Client: The target is a ribonuclease P protein component from Candidatus Nealsonbacteria: MPKENRLSKEKDFERVFAGGKSFKEKKIVLKKAENNLDFSRFGFIVGKRVSLKAVERNRIKRKMRESAKTNNLKKGYDAVVIALPGIKEDEIENDMRMLFKKSRMFKNEENINSSN

The starting design is a 94-residue minibinder: ENERTIIASRRLYEDEDNPTERTYTLKVRRLSSKGNTKTYRVEITGPDGSTQEFDATVIRDDDGIELDVDKDNISDEIFEVIAFFIVPRLSLRQ

This is the structural model for those sequences.
């Protein structure tokens, strides 16, 4: 939603893809690279075949974007998130959370066994 | 003539020390460019030498990018390679 946290320019996508590290959770892929800013930016790619309906594809994009709006994420990264065909809309919130954990994007890592 | 060949290396990190890497060869030619939509014919050859061919369409707007790979049951890895190497490449924006 905030424009300063959106990665939209082709050069910025290209920089992340050329040098970033990739992580995957089910049908979501995240690629991140350090930036030189005091905030993080996110870009989103959605496979058109995740749904025949544009409204559903837009909702998927919004759910991924909302997951990236937490204050608990590290600053200084540009990240591109890809929704692959087969993605399940009801699982996006949890899958994004696991993806941020796997990629060490959270400021505080939870290390409590079987966190409920 | 409008064909470009891209050598694409996909690295996936399970942790900082252990990336896996697989290399693909893409032959890409632009079929059309209309407004915010570009369509390409892609031939991709995997590390085992097998080859697939399909169309890929990139649609860009203010909210992000939609990628349509016109092939049923495409593997996740092939979709990722297309996304990483066709969507951002400068030669594909001409």
């Amino acid at each position: 939603m905030p424009k300063e946290n959106r990665l939209s320019k082709e050069k910025d996508f290209e920089r992340v893809f050329a040098g970033g590290k990739s992580f995957k959770e089910k049908k979501i892929v995240l690629k991140k690279a350090e930036n030189n800013l005091d905030f993080s930016r996110f870009g989103f790619i959605v496979g058109k075949r995740v749904s025949l309906k544009a409204v559903e594809r837009n909702r998927i994009k919004r759910k991924m974007r909302e997951s990236a709006k937490t204050n608990n994420l590290k600053k200084g990264y540009d990240a591109v998130v890809i929704a692959l065909p087969g993605i399940k809309e009801d699982e996006i919130e949890n899958d994004m959370r696991m993806l941020f954990k796997k990629s060490r994007m959270f400021k505080n890592e939870e290390n409590i066994n079987s966190s409920n | 003539e409008n064909e470009r060949t891209i050598i694409a290396s996909r690295r996936l990190y399970e942790d900082e020390d252990n990336p896996t890497e697989r290399t693909y060869t893409l032959k890409v030619r632009r079929l059309s460019s209309k407004g915010n939509t570009k369509t390409y014919r892609v031939e991709i050859t995997g590390p085992d030498g097998s080859t697939q061919e399909f169309d890929a369409t990139v649609i860009r707007d203010d909210d992000g990018i939609e990628l349509d790979v016109d092939k049923d049951n495409i593997s996740d890895e092939i979709f990722e390679v297309i996304a990483f190497f066709i969507v951002p490449r400068l030669s594909l924006r001409q």

Where do they meet?

Consultant: Every structure and outcome here is computed, not measured. The binder's fifth strand pairs with the target backbone at Phe44, Val46 and Lys48. Its helix lies across target Phe13, Phe17, Val29, Ile82 and Leu84. Around these sit basic target residues, including Lys24, Lys27, Lys31, Arg49 and Arg57.

Client: The first mutant changes binder Tyr13 to Asp and Phe79 to Ser. Tyr13, in a loop, touches target Lys21 and pairs backbones with Ser22; Phe79, on the helix, rests against target Gly47, Ile82 and Leu84. Does this weaken the predicted interaction?

Consultant: Yes, severely, by prediction, and no reliable complex emerges. Serine probably leaves a hydrophobic patch uncovered, though either substitution could be responsible. The starting design remains the incumbent, our best so far.

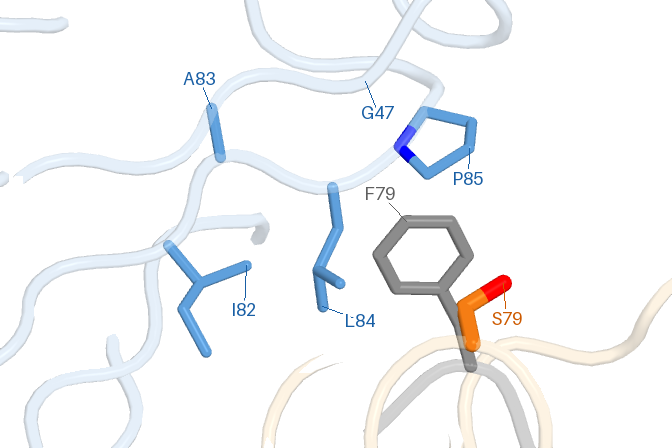
Binder Phe79 to Ser near target Gly47, Ile82 and Leu84, with the old side chain gray, the new one orange and target residues blue. The close-ups each come from a single predicted structure, whose polar contacts are dashed; the text goes by what most predictions agree on, which may be fewer bonds.

Client: Binder loop residue Asp72 forms a salt bridge with target Arg49. Is the Asp72 to Asn mutant predicted to be the better binder?

Consultant: No, predicted comparable. Asparagine hydrogen-bonds to the same arginine. Binder Asp68 and Asp70 also serve it, which may make this charge dispensable.

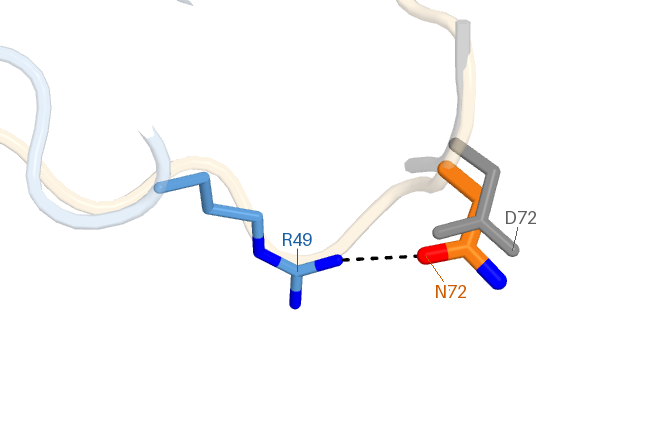
Binder Asp72 to Asn beside target Arg49.

Client: Next are binder Glu66 to Lys and Phe79 to Leu. Glu66, on the fifth strand, pairs with target Arg57, and Phe79 covers the patch around target Ile82. Is this predicted to bind weaker than the incumbent, or stronger?

Consultant: Predicted much weaker, with no dependable placement. Lysine would face a like charge, and leucine offers less surface than a ring. Their effects cannot be separated.

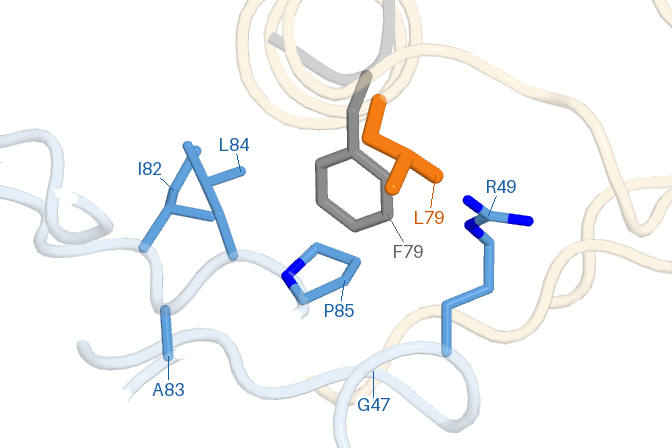
Binder Phe79 to Leu near target Gly47, Ile82 and Leu84.

Client: Binder Lys71, in a loop, only grazes target Arg49. Would Lys71 to Arg tighten or loosen the modelled grip?

Consultant: Neither, the prediction suggests. Arginine keeps the charge and the glancing contact, so little changes.

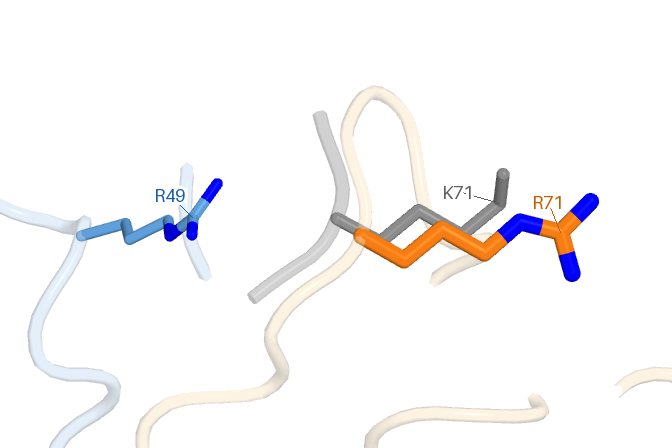
Binder Lys71 to Arg near target Arg49.

Client: On the binder's fifth strand, Ile65 sits against target Phe13 and Ile45 and pairs backbones with Phe44 and Val46. Asp68 touches target Lys48 and bridges to Arg49. Do Ile65 to Leu and Asp68 to Tyr weaken the computed interaction?

Consultant: No, the predicted interaction is essentially unaffected. Leucine keeps the pairing and target Ile45 but loses Phe13; tyrosine keeps only target Lys48. Binder Asp72 also loses its salt bridge, and Phe79 its contact with target Ile82. The preserved strand pairing may explain the tolerance.

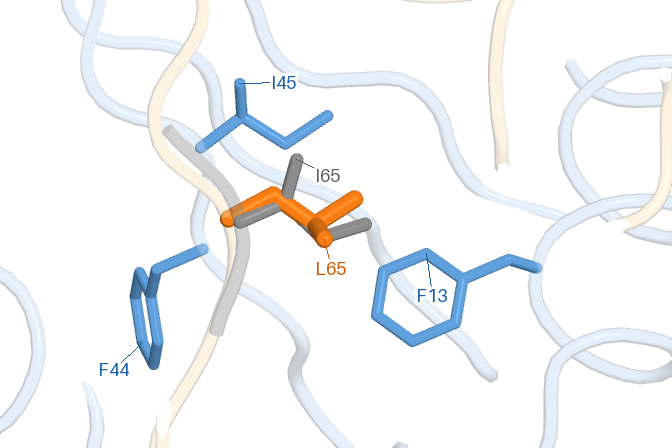
Binder Ile65 to Leu near target Phe13, Phe44 and Ile45.

Client: On the binder helix, Glu80 bridges to target Lys24 and touches Val29, while Ala83 brushes target Phe17 and Ile82. Is a mutant with Glu80 to Ala and Ala83 to Gln predicted to be better?

Consultant: No, predicted far worse, without a trustworthy complex. Alanine cannot make the salt bridge, and glutamine may crowd a hydrophobic spot. Either could matter.

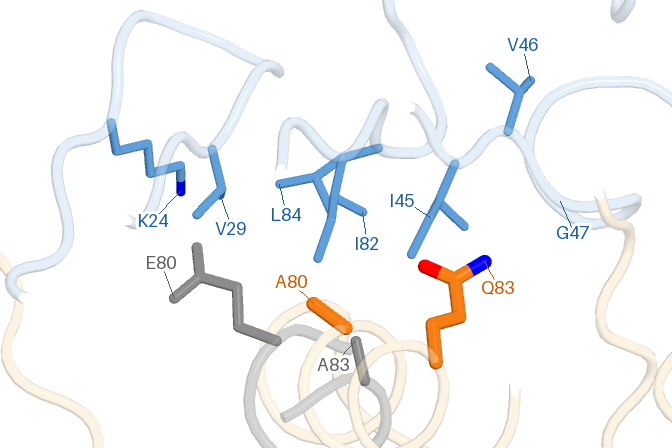
Binder Glu80 to Ala and Ala83 to Gln near target Lys24, Val29, Ile45 and Ile82.

Client: Binder Val69, on the fifth strand, hardly reaches target Arg49. Is the Val69 to Ile mutant predicted to bind weaker or stronger?

Consultant: Probably neither; they are predicted roughly equal. Isoleucine stays just as peripheral, so its extra carbon apparently finds nothing to grip.

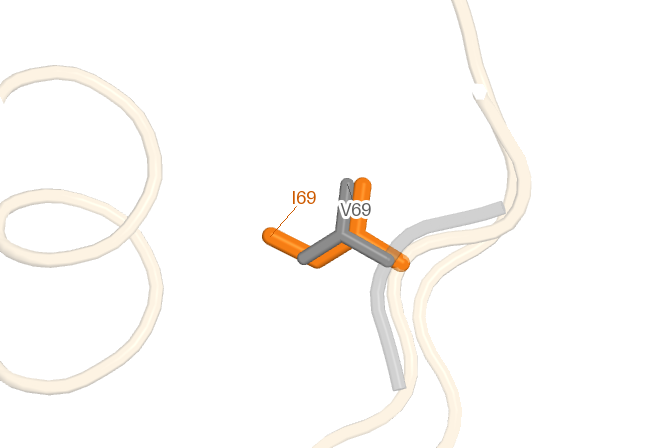
Binder Val69 to Ile, with no target residue near enough to show.

Client: Binder Leu67 pairs its backbone with target Val46 and Lys48; Leu90, on the helix, has no lasting target contact. Would Leu67 to Asn with Leu90 to Met tighten or loosen the predicted grip?

Consultant: Loosen it greatly, in the model, which finds no convincing arrangement. A polar residue less suited to strands may unsettle the pairing, though the methionine cannot be excluded.

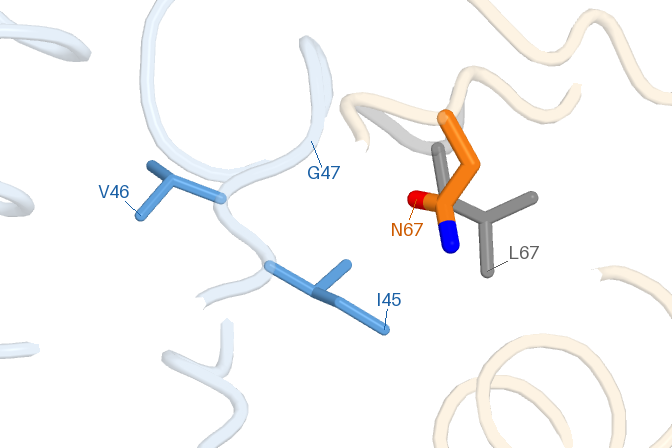
Binder Leu67 to Asn near target Ile45, Val46 and Gly47.

Client: Take binder Tyr13 to His and Leu67 to Met. Tyr13 meets target Lys21 and Ser22, and Leu67 pairs with target Val46 and Lys48. Does that weaken the modelled interaction?

Consultant: No, the computed interaction holds about level. Methionine keeps the backbone bonds, perhaps because it is hydrophobic and flexible. Histidine lies against target Ser22, Phe23 and Lys24, while binder Glu14 takes over the pairing with Ser22. Binder Glu80 loses its salt bridge, so that bridge seems expendable in this setting.

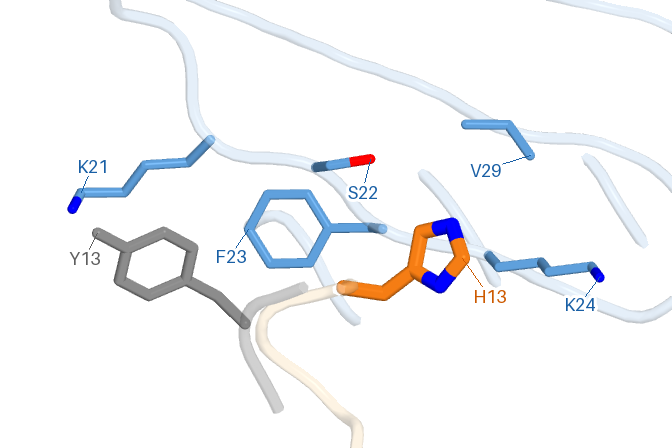
Binder Tyr13 to His near target Lys21, Ser22, Phe23 and Lys24.

Client: What about binder Leu67 to Trp and Asp68 to Phe, where the originals pair with target Val46 and Lys48 and bridge to Arg49? Is that predicted to be better?

Consultant: No, predicted far worse, and the binder has no credible placement. An aromatic at binder position 68 is tolerated in the tyrosine mutant, so I suspect the bulky tryptophan, although it is not tested alone.

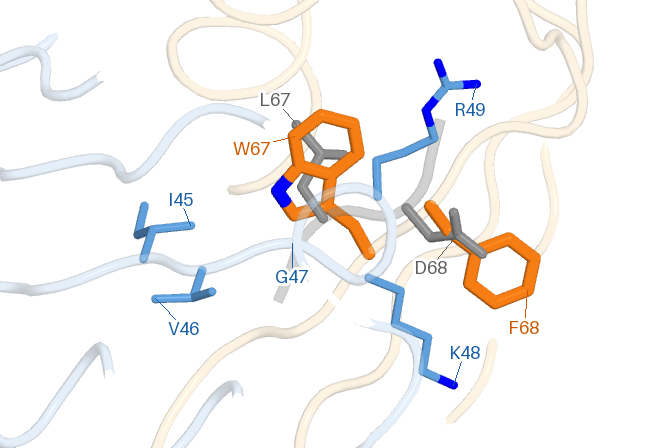
Binder Leu67 to Trp and Asp68 to Phe along target Ile45 through Arg49.

Client: Now binder Glu66 to Asn and Lys71 to Gln. The glutamate bridges to target Arg57, and the lysine skims Arg49. Is the expected binding weaker or stronger?

Consultant: Weaker, the prediction says. Asparagine hydrogen-bonds to target Arg57, and position 71 gains a backbone hydrogen bond with Arg49. Losing the charge pair is the likelier cost, consistent with the earlier mutant carrying lysine at 66, but neither isolates it.

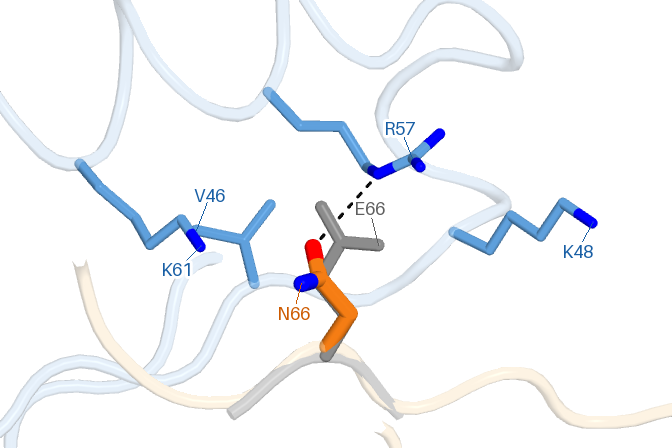
Binder Glu66 to Asn near target Lys48, Arg57 and Lys61.

Client: Binder Asp76, on the helix, bridges to target Lys24 and Lys27 and touches Leu84. Would Asp76 to Gln tighten or loosen the computed grip?

Consultant: Loosen it, by prediction. Glutamine keeps target Leu84 and hydrogen-bonds to Lys27, but the salt bridges go, and binder Phe79 slips off target Ile82. This lone substitution suggests that the lysines favor a negative charge here.

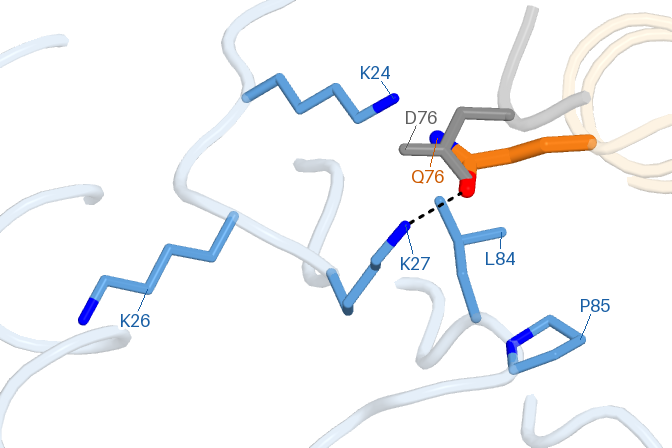
Binder Asp76 to Gln near target Lys24, Lys27 and Leu84.

Client: Neither binder Ile82, on the helix, nor Arg93, in the tail, steadily touches the target. Are Ile82 to Val and Arg93 to Thr expected to weaken the interaction?

Consultant: No, predicted binding is essentially unchanged. The replacements make no lasting contact either, which probably explains it.

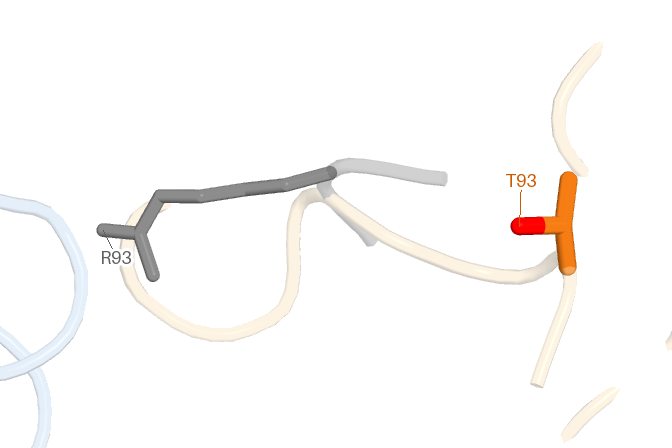
Binder Arg93 to Thr, with the old binder overlaid on the new pose and no target residue close enough to show.

Client: Binder Tyr13 meets target Lys21 and Ser22, and Phe84, on the helix, lies against target Phe17, Val29, Lys31 and Ile82. Is a mutant with Tyr13 to Ala and Phe84 to Met predicted to be better?

Consultant: No, predicted comparable. Alanine makes no steady contact, and methionine retains only target Phe17 and Lys31. Neither ring appears essential, which points toward the Phe79 substitution in the first mutant, though aspartate at 13 could carry its own penalty.

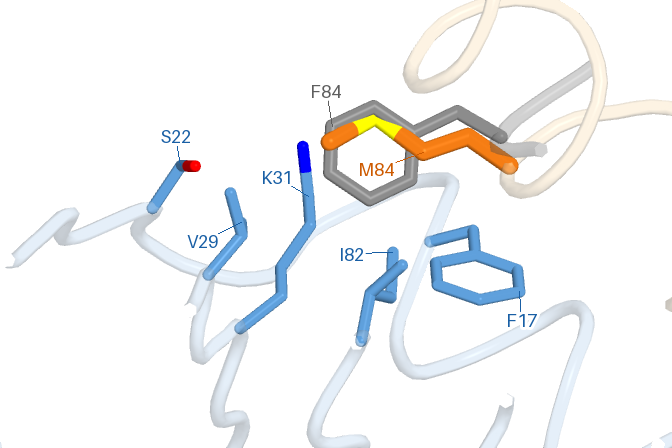
Binder Phe84 to Met near target Phe17, Val29, Lys31 and Ile82.

Client: Consider binder Ile65 to Asn and Asp76 to Tyr. Ile65 rests on target Phe13 and Ile45, and Asp76 engages target Lys24 and Lys27. Is the predicted binding weaker or stronger?

Consultant: Far weaker, most likely, as no reliable pose is predicted. Asparagine puts a polar group against a hydrophobic surface, and tyrosine removes a charge that seems useful. Both may contribute.

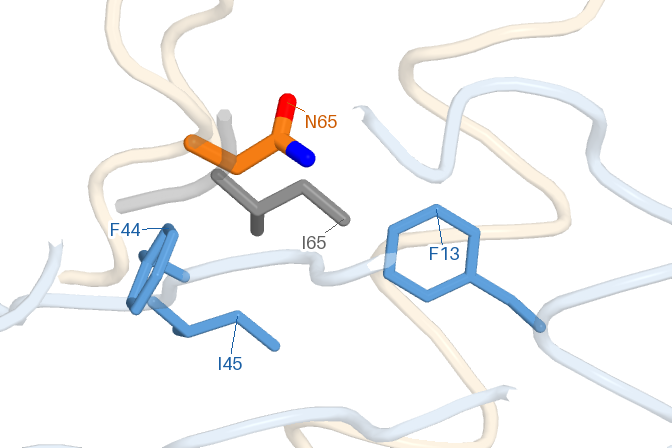
Binder Ile65 to Asn near target Phe13, Phe44 and Ile45.

Client: Binder loop residue Glu16 has no steady partner. Arg60, on the fourth strand, hydrogen-bonds to the backbone of target Ser8 and bridges to Glu10. Would Glu16 to Asp with Arg60 to Lys tighten or loosen the predicted grip?

Consultant: Neither, likely, in the model. Aspartate stays unengaged, and lysine keeps the hydrogen bond without the salt bridge, which seems to add little. The starting design is still the incumbent.

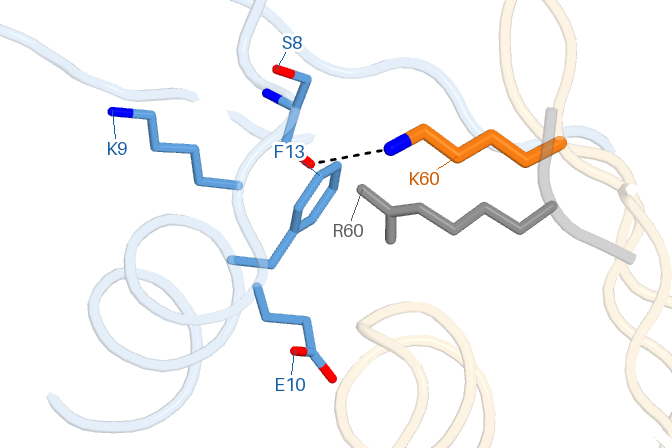
Binder Arg60 to Lys near target Ser8 and Glu10.

Client: Binder Ile65 touches target Phe13 and Ile45 and pairs with Phe44 and Val46. Does Ile65 to Phe weaken the computed interaction?

Consultant: No, the predicted interaction tightens, and this becomes the incumbent. Phenylalanine keeps the same partners, and its ring plausibly fills the space beside target Phe13 better than isoleucine or leucine. Binder Asp63 gains backbone pairing with target Phe44, extending the sheet, and a salt bridge with Lys61. Binder Glu16 also reaches target Lys32.

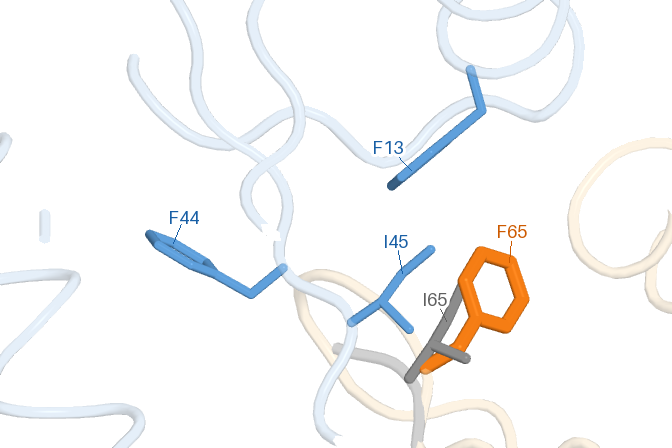
Binder Ile65 to Phe near target Phe13, Phe44 and Ile45.

Client: In this incumbent, binder loop residue Asp63 touches target Arg6, pairs with Phe44 and bridges to Lys61 and Arg65. Binder Phe79 covers target Gly47, Ile82, Leu84 and Pro85. Is a mutant with Asp63 to Glu and Phe79 to Tyr predicted to be better?

Consultant: No, predicted worse. Glutamate loses the bridge to target Lys61. Tyrosine leaves target Gly47 and Ile82 for Arg49, and binder Phe65 loses target Ile45 and its pairing with Val46. The hydroxyl or the longer acid may pry the strand away. The incumbent stands.

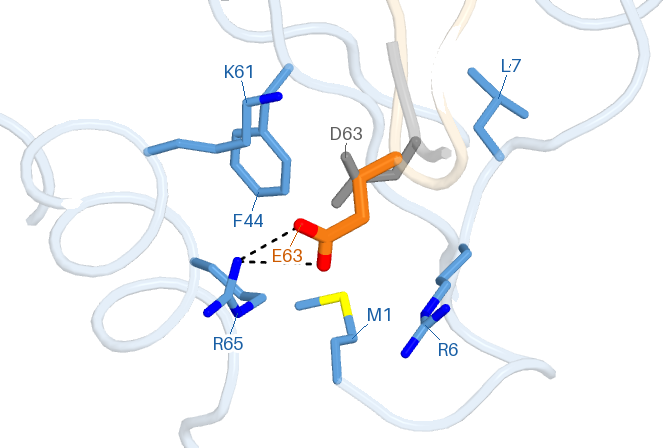
Binder Asp63 to Glu near target Arg6, Phe44, Lys61 and Arg65.

Client: Binder Arg4, on the first strand, has no lasting target contact, while Phe84 lies against target Phe17, Val29, Lys31 and Ile82. Is a mutant with Arg4 to Asn and Phe84 to Glu predicted to bind weaker than the incumbent, or stronger?

Consultant: Stronger, by prediction, so both are carried forward. Asparagine stays off the interface. Glutamate still touches target Phe17 and forms a salt bridge with Lys31, which neither phenylalanine nor methionine can offer. The binder's Tyr13 loop shifts, and its Arg10 no longer sits near the like charge of target Lys24. The new bridge is a plausible cause, but removing a positive charge may also help against so basic a target.

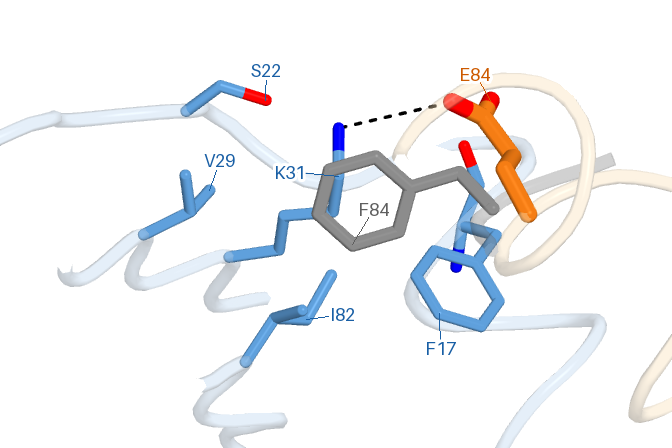
Binder Phe84 to Glu near target Phe17, Val29, Lys31 and Ile82.

Client: Which design is best overall?

Consultant: That mutant, combining Arg4 to Asn, Ile65 to Phe and Phe84 to Glu, is predicted to bind far better than the start: ENENTIIASRRLYEDEDNPTERTYTLKVRRLSSKGNTKTYRVEITGPDGSTQEFDATVIRDDDGFELDVDKDNISDEIFEVIAEFIVPRLSLRQ

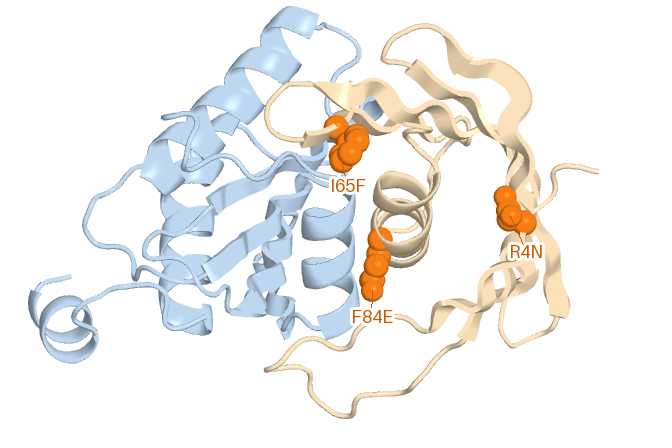
The final complex, with the target pale blue, the binder pale orange and the side chains that differ from the start as orange spheres.

Client: So what does this target want?

Consultant: The predictions favor a paired strand and a hydrophobic center, ringed by acids. Keep the binder's backbone pairing with target Phe44, Val46 and Lys48. Binder position 65 does best with phenylalanine against target Phe13 and Ile45, and 67 accepts leucine or methionine. Keep binder Phe79 against target Gly47, Ile82 and Leu84, since every mutant replacing it fares worse, though always with a second substitution.

Around that center, they favor binder Asp76 facing target Lys24 and Lys27, and less certainly Glu66 facing Arg57, Glu84 facing Lys31 and Asp63 facing Arg65. Individual acids near target Arg49 matter less, and binder positions 13, 69 and 71 have some latitude.

They disfavor neutralizing binder Asp76. On the evidence of paired substitutions, also avoid asparagine at 65 or 67, tryptophan at 67, removing or reversing the charge at 66, and enlarging Ala83 while removing Glu80.